The starting design was a 119-residue nanobody directed at a STAS/SEC14 domain-containing protein from Flammeovirga. All structures here were modeled rather than measured, so every effect on binding should be read as a prediction.

Target sequence: MEYELVYQSEYITNFWNAPNKILRTIWTTPISMPEEVYRQEVLSHLDITQKYAPQGMLVDSKNAYYNVMPETQDWINQKFVGVVADIGLTKVAWIVSEDFFAQISFDQFIDDAKDQQALKIQYFTNNEEAIEWLLK

Starting nanobody: QVQLQESGGGLVQSGGSLRLSCAASRNILSKFTFGWYRQAPGNQRELVASIFSDGSTKYVDSVKGRFTISRDIAENTVYLQMNSLNPEDTAVYYCKGKRITPDEVDEYWGKGTQVTVSS

Here is the predicted structure of the unmutated complex.
Amino acid sequence: MEYELVYQSEYITNFWNAPNKILRTIWTTPISMPEEVYRQEVLSHLDITQKYAPQGMLVDSKNAYYNVMPETQDWINQKFVGVVADIGLTKVAWIVSEDFFAQISFDQFIDDAKDQQALKIQYFTNNEEAIEWLLK
Amino acid sequence: QVQLQESGGGLVQSGGSLRLSCAASRNILSKFTFGWYRQAPGNQRELVASIFSDGSTKYVDSVKGRFTISRDIAENTVYLQMNSLNPEDTAVYYCKGKRITPDEVDEYWGKGTQVTVSS
């Protein structure tokens, strides 16, 4: 698959695959960074998501070390819901570390399928499996 | 692996200038993003300036207009020209190189160089 680099900052990098309408976002955040800078990067990610209107997204957070507080997570979820409602997004593959992956299989609050969205979200530790799932 | 070596640090009077260099052990400048970071004692390391693989640059507000990041691809070297220095610029300055592809993130840090600005 060929990807076009469509956005890059110090903290996020976005690749676009036009044939399959996949937006691939790699987060590379340090453990410590200003909260307001983090929120601006989230808004940039959502703006790009709305601009490209992907059918599928891959969010790679393996190197995303910034600790997102619960209030910020709620804020992100609220903004994301607004964007999803405006586009034809059907699947999000979220790439996480193996340690984090073990934790989310325990915690049901991450399962957005119960929250009245038609969107499917699935977690992976492997890019190839995530892409295969997105292309189904 | 890639090794990064900073040089050009030292003691300078307020209002003065320094030029930092970051030499890469391989010819990687056209494929990597480079950044200068700084860390004062007791503080978190902070981004100062970035130069992306396409040559575009970005600066934090506190150094805009005073600092210039640049590169010489043929010499495998990234530079930080620091002008109008003040005591608040005193820190260890680190060079960071990063390459991001859809499948891989590679990141390398230099060892740092001390910059001290006297009043």

Residues are numbered sequentially along each chain, not by an antibody scheme. The nanobody surrounded the target loop residue E10, with hydrogen bonds from framework Y37 and CDR2 S50, salt bridges from CDR3 K96 and K98, and a contact from framework L47. Nearby, binder F52 rested against target Q8 and S9, and framework Q44 met target S32. CDR3 residues I100, P102, D103 and V105 lay across a target surface that included the strand residues T13, F15, R24 and I26. The starting design served as the current lead until a mutant beat it.

The first mutant, I100->Q in CDR3, underperformed the current lead in silico by a wide margin. The isoleucine had sat against target T13 and I26, whereas the mutant could not be placed reliably on the target. A polar amide probably suited this largely nonpolar spot poorly.

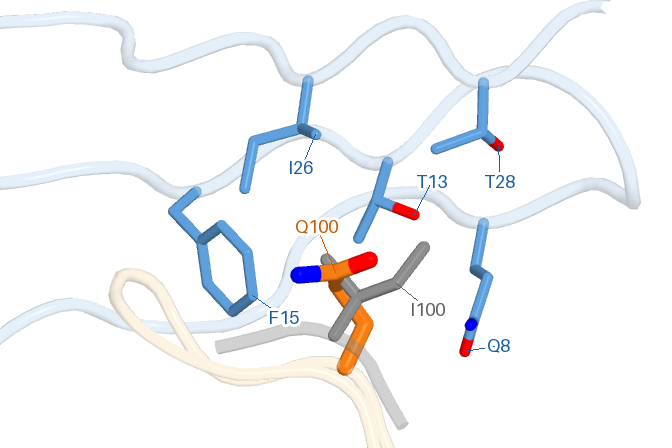
I100->Q near target T13, F15 and I26, with the old side chain in gray, the new one in orange and target residues in blue. Dashes in these pictures mark polar contacts in a single prediction; some don't hold up in repeat predictions, and the text doesn't count them.

P102->V was predicted to bind more weakly. Valine kept the proline's contacts with target Y3, F15 and R24 and its backbone hydrogen bond to R24. It even added one to target N127, and binder T33 gained one to target Q8. However, binder D103 lost its salt bridge to target R24, perhaps because the proline ring had held the loop in shape.

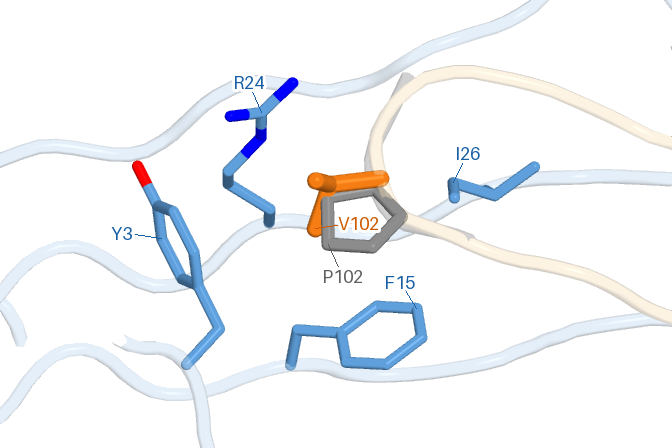
P102->V beside target Y3, F15, R24 and I26.

Next door, D103->H also underperformed in silico. Aspartate had paired with the positive charge of target R24, while histidine only grazed R24 and N127. Losing that charge pairing was the likely cost.

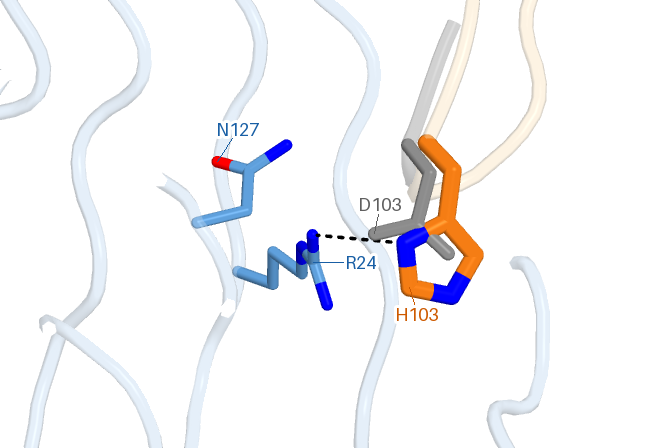
D103->H with target R24 and N127.

In CDR2, S50->D was predicted to bind far more weakly. The serine had hydrogen-bonded to target E10, and the mutant yielded no trustworthy complex. Aspartate would put one carboxylate against another, which plausibly caused repulsion.

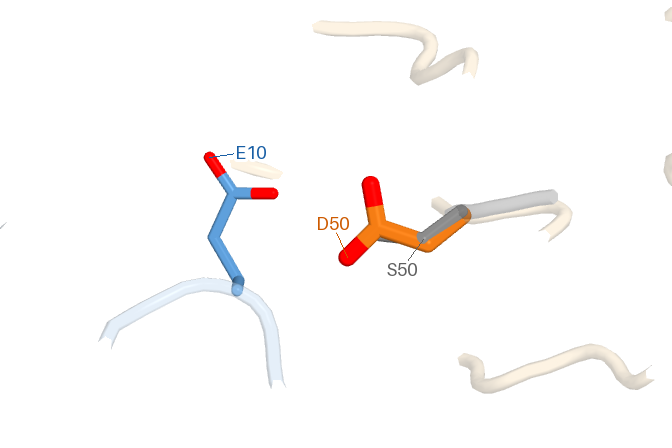
S50->D next to target E10.

A mutant combining F52->Y, P102->N and D103->E underperformed heavily in silico. The original residues had engaged target Q8 and S9, the Y3/F15/R24 patch and the R24 charge, respectively. No dependable binding mode emerged, and the loss could not be assigned to any one mutation.

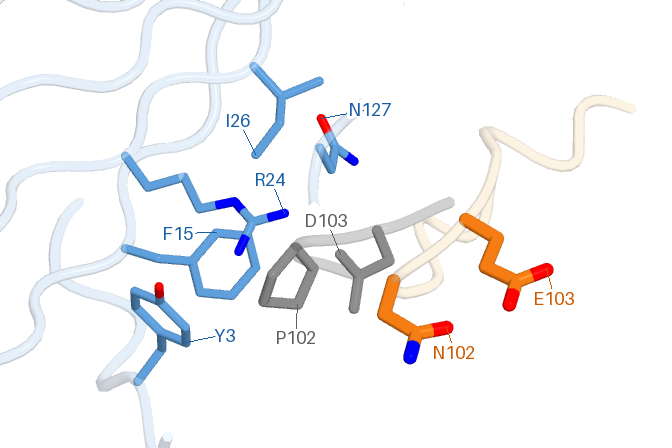
P102->N and D103->E near target Y3, F15, R24 and N127, with the mutant overlaid on the earlier design's pose.

With V105->L, predicted binding was much weaker. This CDR3 valine had nestled against target T28 and N63, but the leucine mutant found no convincing position. Since both are hydrophobic, the difference probably lay in leucine's extra length or different branching.

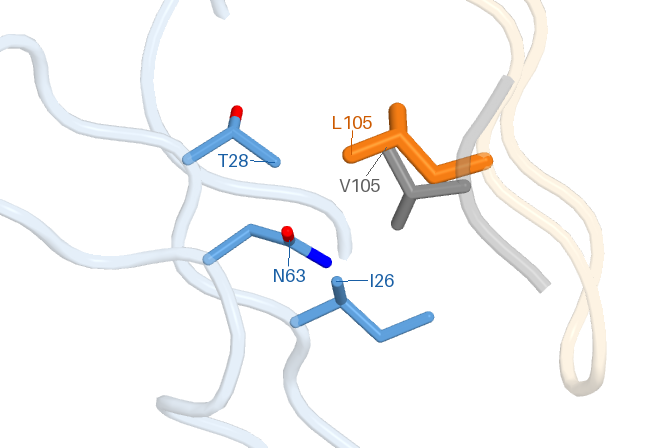
V105->L beside target I26, T28 and N63.

I100->M fell far below the current lead in silico. Isoleucine's fit against target T13 and I26 gave way to an uncertain placement of the whole nanobody. Methionine is nonpolar but long and flexible, so hydrophobicity alone seemed insufficient here.

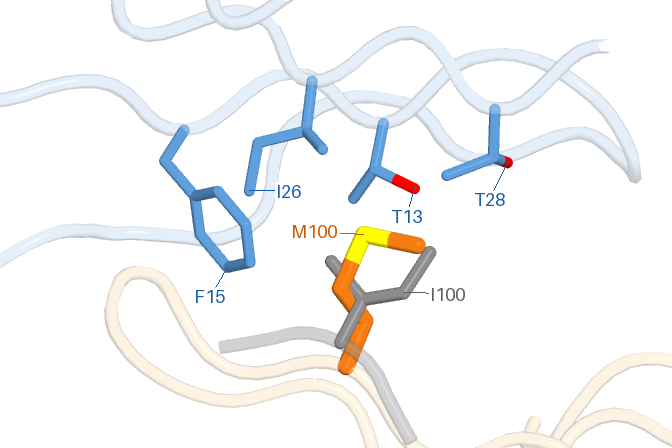
I100->M among target T13, F15, I26 and T28.

The CDR1 mutation T33->S outperformed the current lead in silico and was carried forward. Threonine and serine both only brushed target Q8. The mutation removed a methyl group and kept the hydroxyl, but the contacts did not explain the gain.

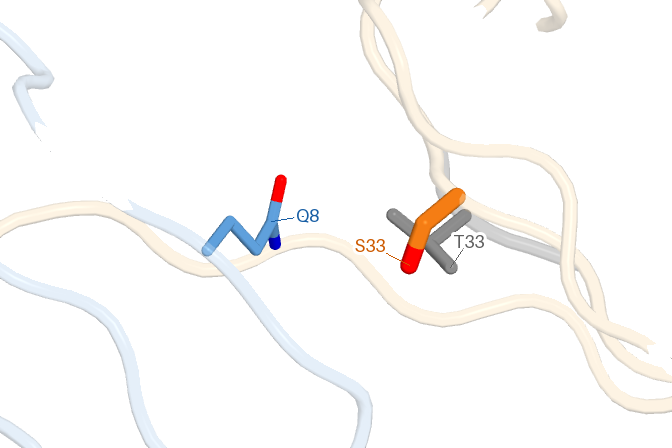
T33->S near target Q8.

On that background, V105->S was predicted to bind much more weakly. The valine's contact with target T28 and N63 was replaced by no credible arrangement of the two proteins. With both a larger and a smaller, polar residue faring badly, the site appeared to need valine's particular size and shape.

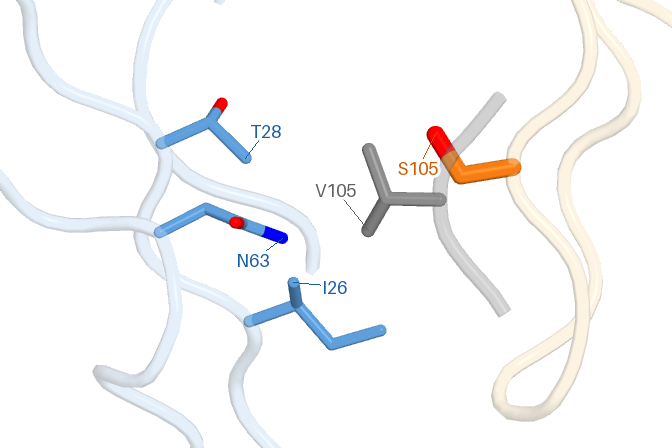
V105->S beside target I26, T28 and N63.

Together, K96->P, I100->P and T101->Q underperformed sharply in silico. The mutations removed a salt bridge to target E10, the isoleucine against target T13 and I26, and a threonine that skimmed target F15 and I26. The complex could not be modeled with confidence. Two new prolines may also have distorted CDR3, though the effects were not separable.

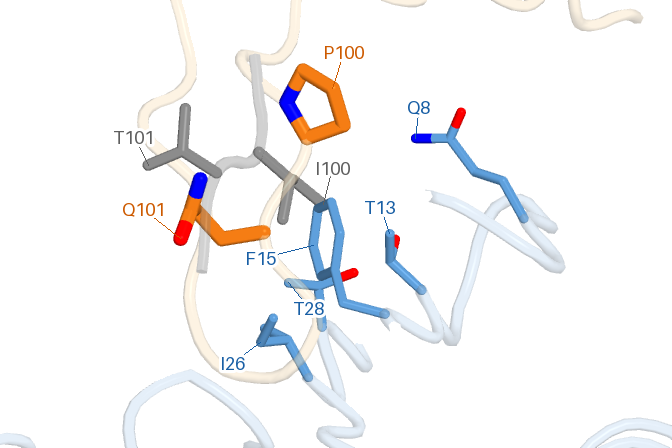
I100->P and T101->Q near target T13, F15 and I26, with the mutant overlaid on the earlier design's pose.

Far weaker binding was predicted for S33->Q, S50->N and I100->M combined. These positions had faced target Q8, E10 and the T13/I26 pair, respectively, and the mutant had no well-defined docking. I100->M had already been very costly alone, so little could be inferred about the other two.

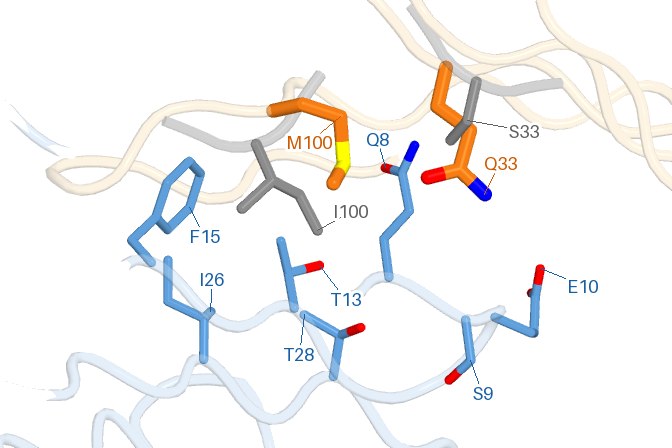
I100->M and S33->Q with target Q8, S9, E10, T13 and I26.

P102->A underperformed the current lead greatly in silico. Proline had lain against target Y3, F15 and R24, and the alanine mutant could not be positioned with any certainty. Alanine lacks both the ring's rigidity and much of the nonpolar surface that valine retained, which may explain its steeper drop.

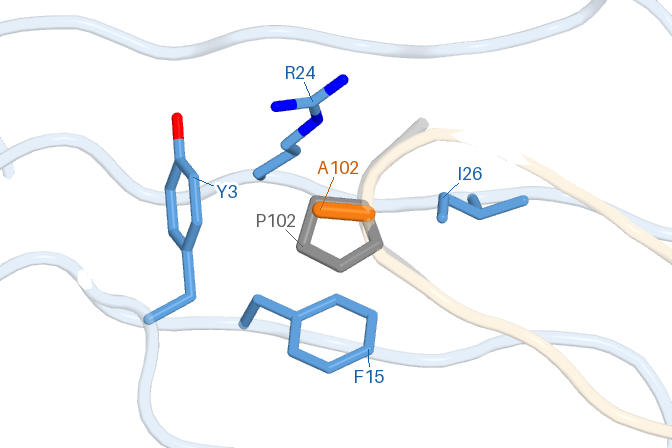
P102->A beside target Y3, F15, R24 and I26.

For I100->F, the prediction was much weaker binding. No reliable complex replaced the one in which isoleucine met target T13 and I26. An aromatic ring was probably too bulky for the space.

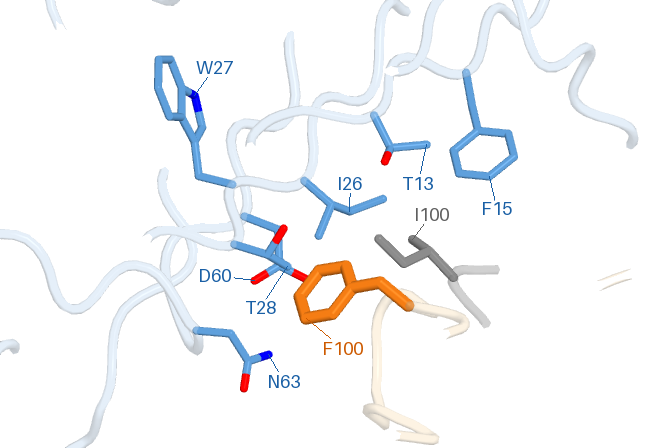
I100->F near target T13, F15, I26 and T28, with the mutant overlaid on the earlier design's pose.

I100->V was predicted to bind more tightly and became the current lead. Valine preserved the contacts with target T13 and I26, although binder K98 lost its salt bridge to target E10. Like isoleucine, and unlike glutamine, methionine or phenylalanine, valine branches at the beta carbon. The site seemed to favor that compact shape, and one carbon fewer may have eased the fit.

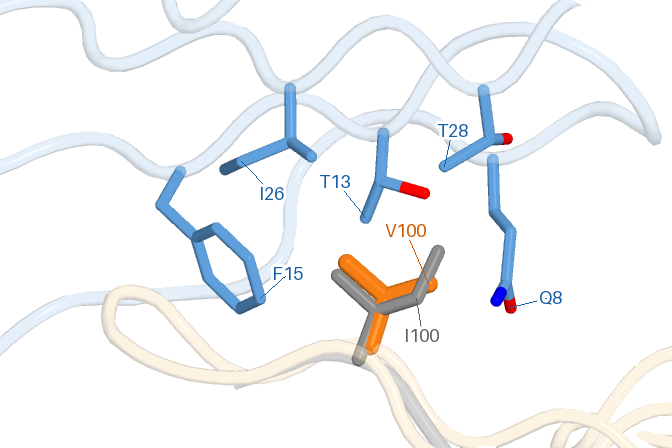
I100->V among target T13, F15, I26 and T28.

Back in CDR2, F52->H underperformed in silico. In the current lead, phenylalanine covered target Q8, S9 and E10, whereas histidine made only a glancing contact with Q8. Binder K98 regained its salt bridge to target E10, but binder L47 and S50 lost their hold on that glutamate, and binder D103 lost a hydrogen bond to target N127. The larger, less polar ring may have helped seat the target loop.

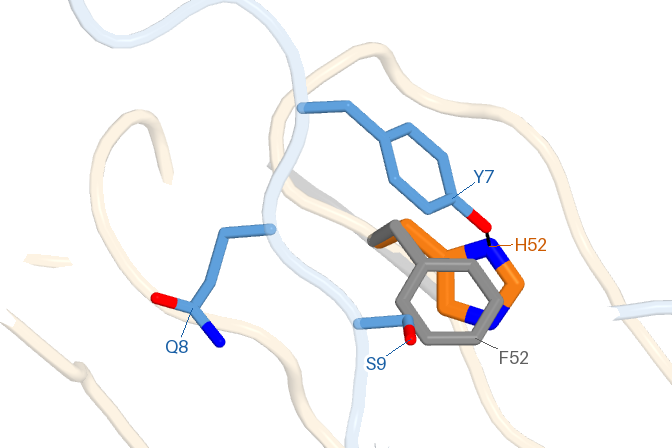
F52->H near target Y7, Q8 and S9, with the previous binder overlaid on the new pose.

The mutant carrying S50->H, K98->T and V100->L was predicted to bind far more weakly. Serine had hydrogen-bonded to target E10, lysine to the E10 backbone and target T28, and valine had rested on target T13 and I26. The mutant's placement was unresolved. Crowding at position 50 or 100 was plausible, but no mutation was isolated.

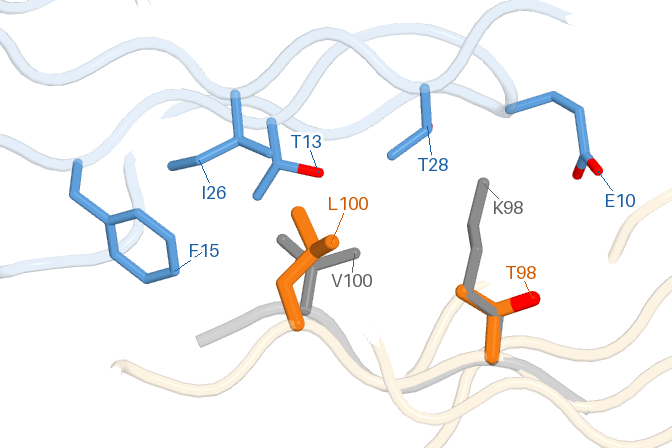
V100->L and K98->T near target E10, T13, I26 and T28, with the mutant overlaid on the earlier design's pose.

K98->N alone underperformed the current lead in silico. The lysine's hydrogen bonds to the target E10 backbone and T28 disappeared, and asparagine formed no lasting contact, probably because it was too short. Binder Y37 gained packing against target E10, while binder F52 lost it and binder D103 lost its bond to target N127.

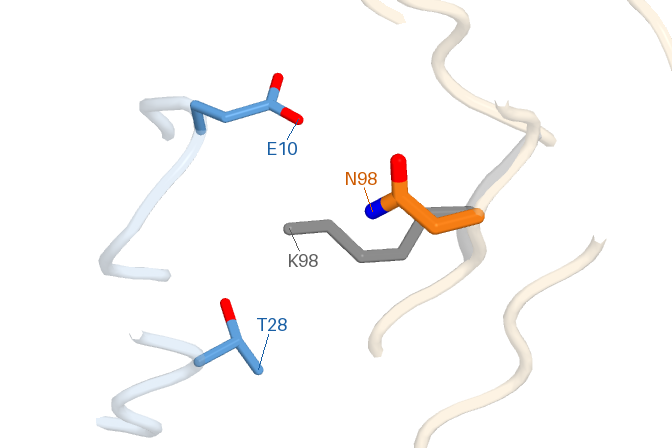
K98->N with target E10 and T28.

A mutant with K31->I, K98->Q and E107->Q outperformed the current lead in silico, and all three mutations were kept. Q98, longer than asparagine, retained the hydrogen bond to the target E10 backbone, though not the one to T28. Q107 lightly touched target T28, N63 and Y65, where the glutamate had made no persistent contact. CDR1 position 31 had no stable contact either way. Framework Y37, Q44 and L47 also gained packing against target E10, S32 and Y11, respectively. The improvement could not be credited to any single mutation.

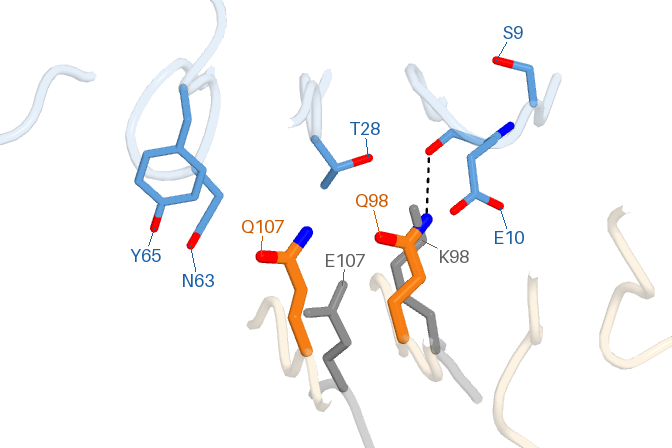
K98->Q and E107->Q with target S9, E10, T28, N63 and Y65.

That mutant was the best design overall. It carried K31->I, T33->S, K98->Q, I100->V and E107->Q, had a confidently modeled interface, and was predicted to bind far more tightly than the starting design.

Final nanobody: QVQLQESGGGLVQSGGSLRLSCAASRNILSIFSFGWYRQAPGNQRELVASIFSDGSTKYVDSVKGRFTISRDIAENTVYLQMNSLNPEDTAVYYCKGQRVTPDEVDQYWGKGTQVTVSS

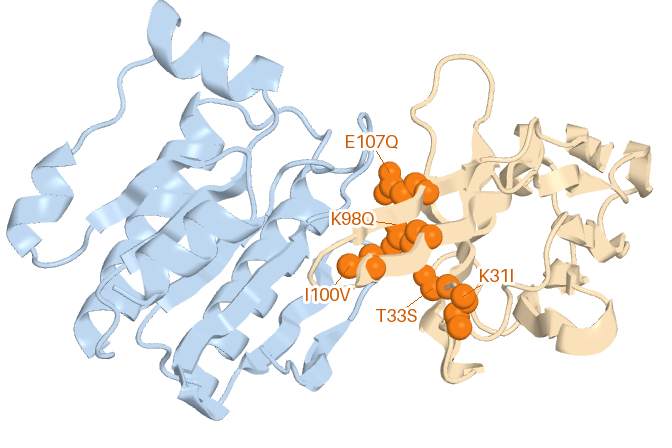
The final complex, with the target in pale blue, the binder in pale orange and the side chains that differ from the start as orange spheres.

Overall, the predictions favored a binder that enclosed target E10, with hydroxyls at Y37 and S50, a positive charge at K96, and a side chain at 98 long enough to hydrogen-bond to the E10 backbone. That last residue did not have to be charged. Phenylalanine at binder 52 suited target Q8 and S9, and serine was preferred to threonine at binder 33.

Along CDR3, the models favored a small beta-branched hydrophobe at 100 against target T13 and I26, proline at 102 against target Y3, F15 and R24, aspartate at 103 opposite target R24, and valine at 105 against target T28 and N63. They argued against an acid at 50, histidine at 52 or 103, a short side chain at 98, long, polar or aromatic residues at 100, and replacing P102 or V105, where even modest changes weakened predicted binding.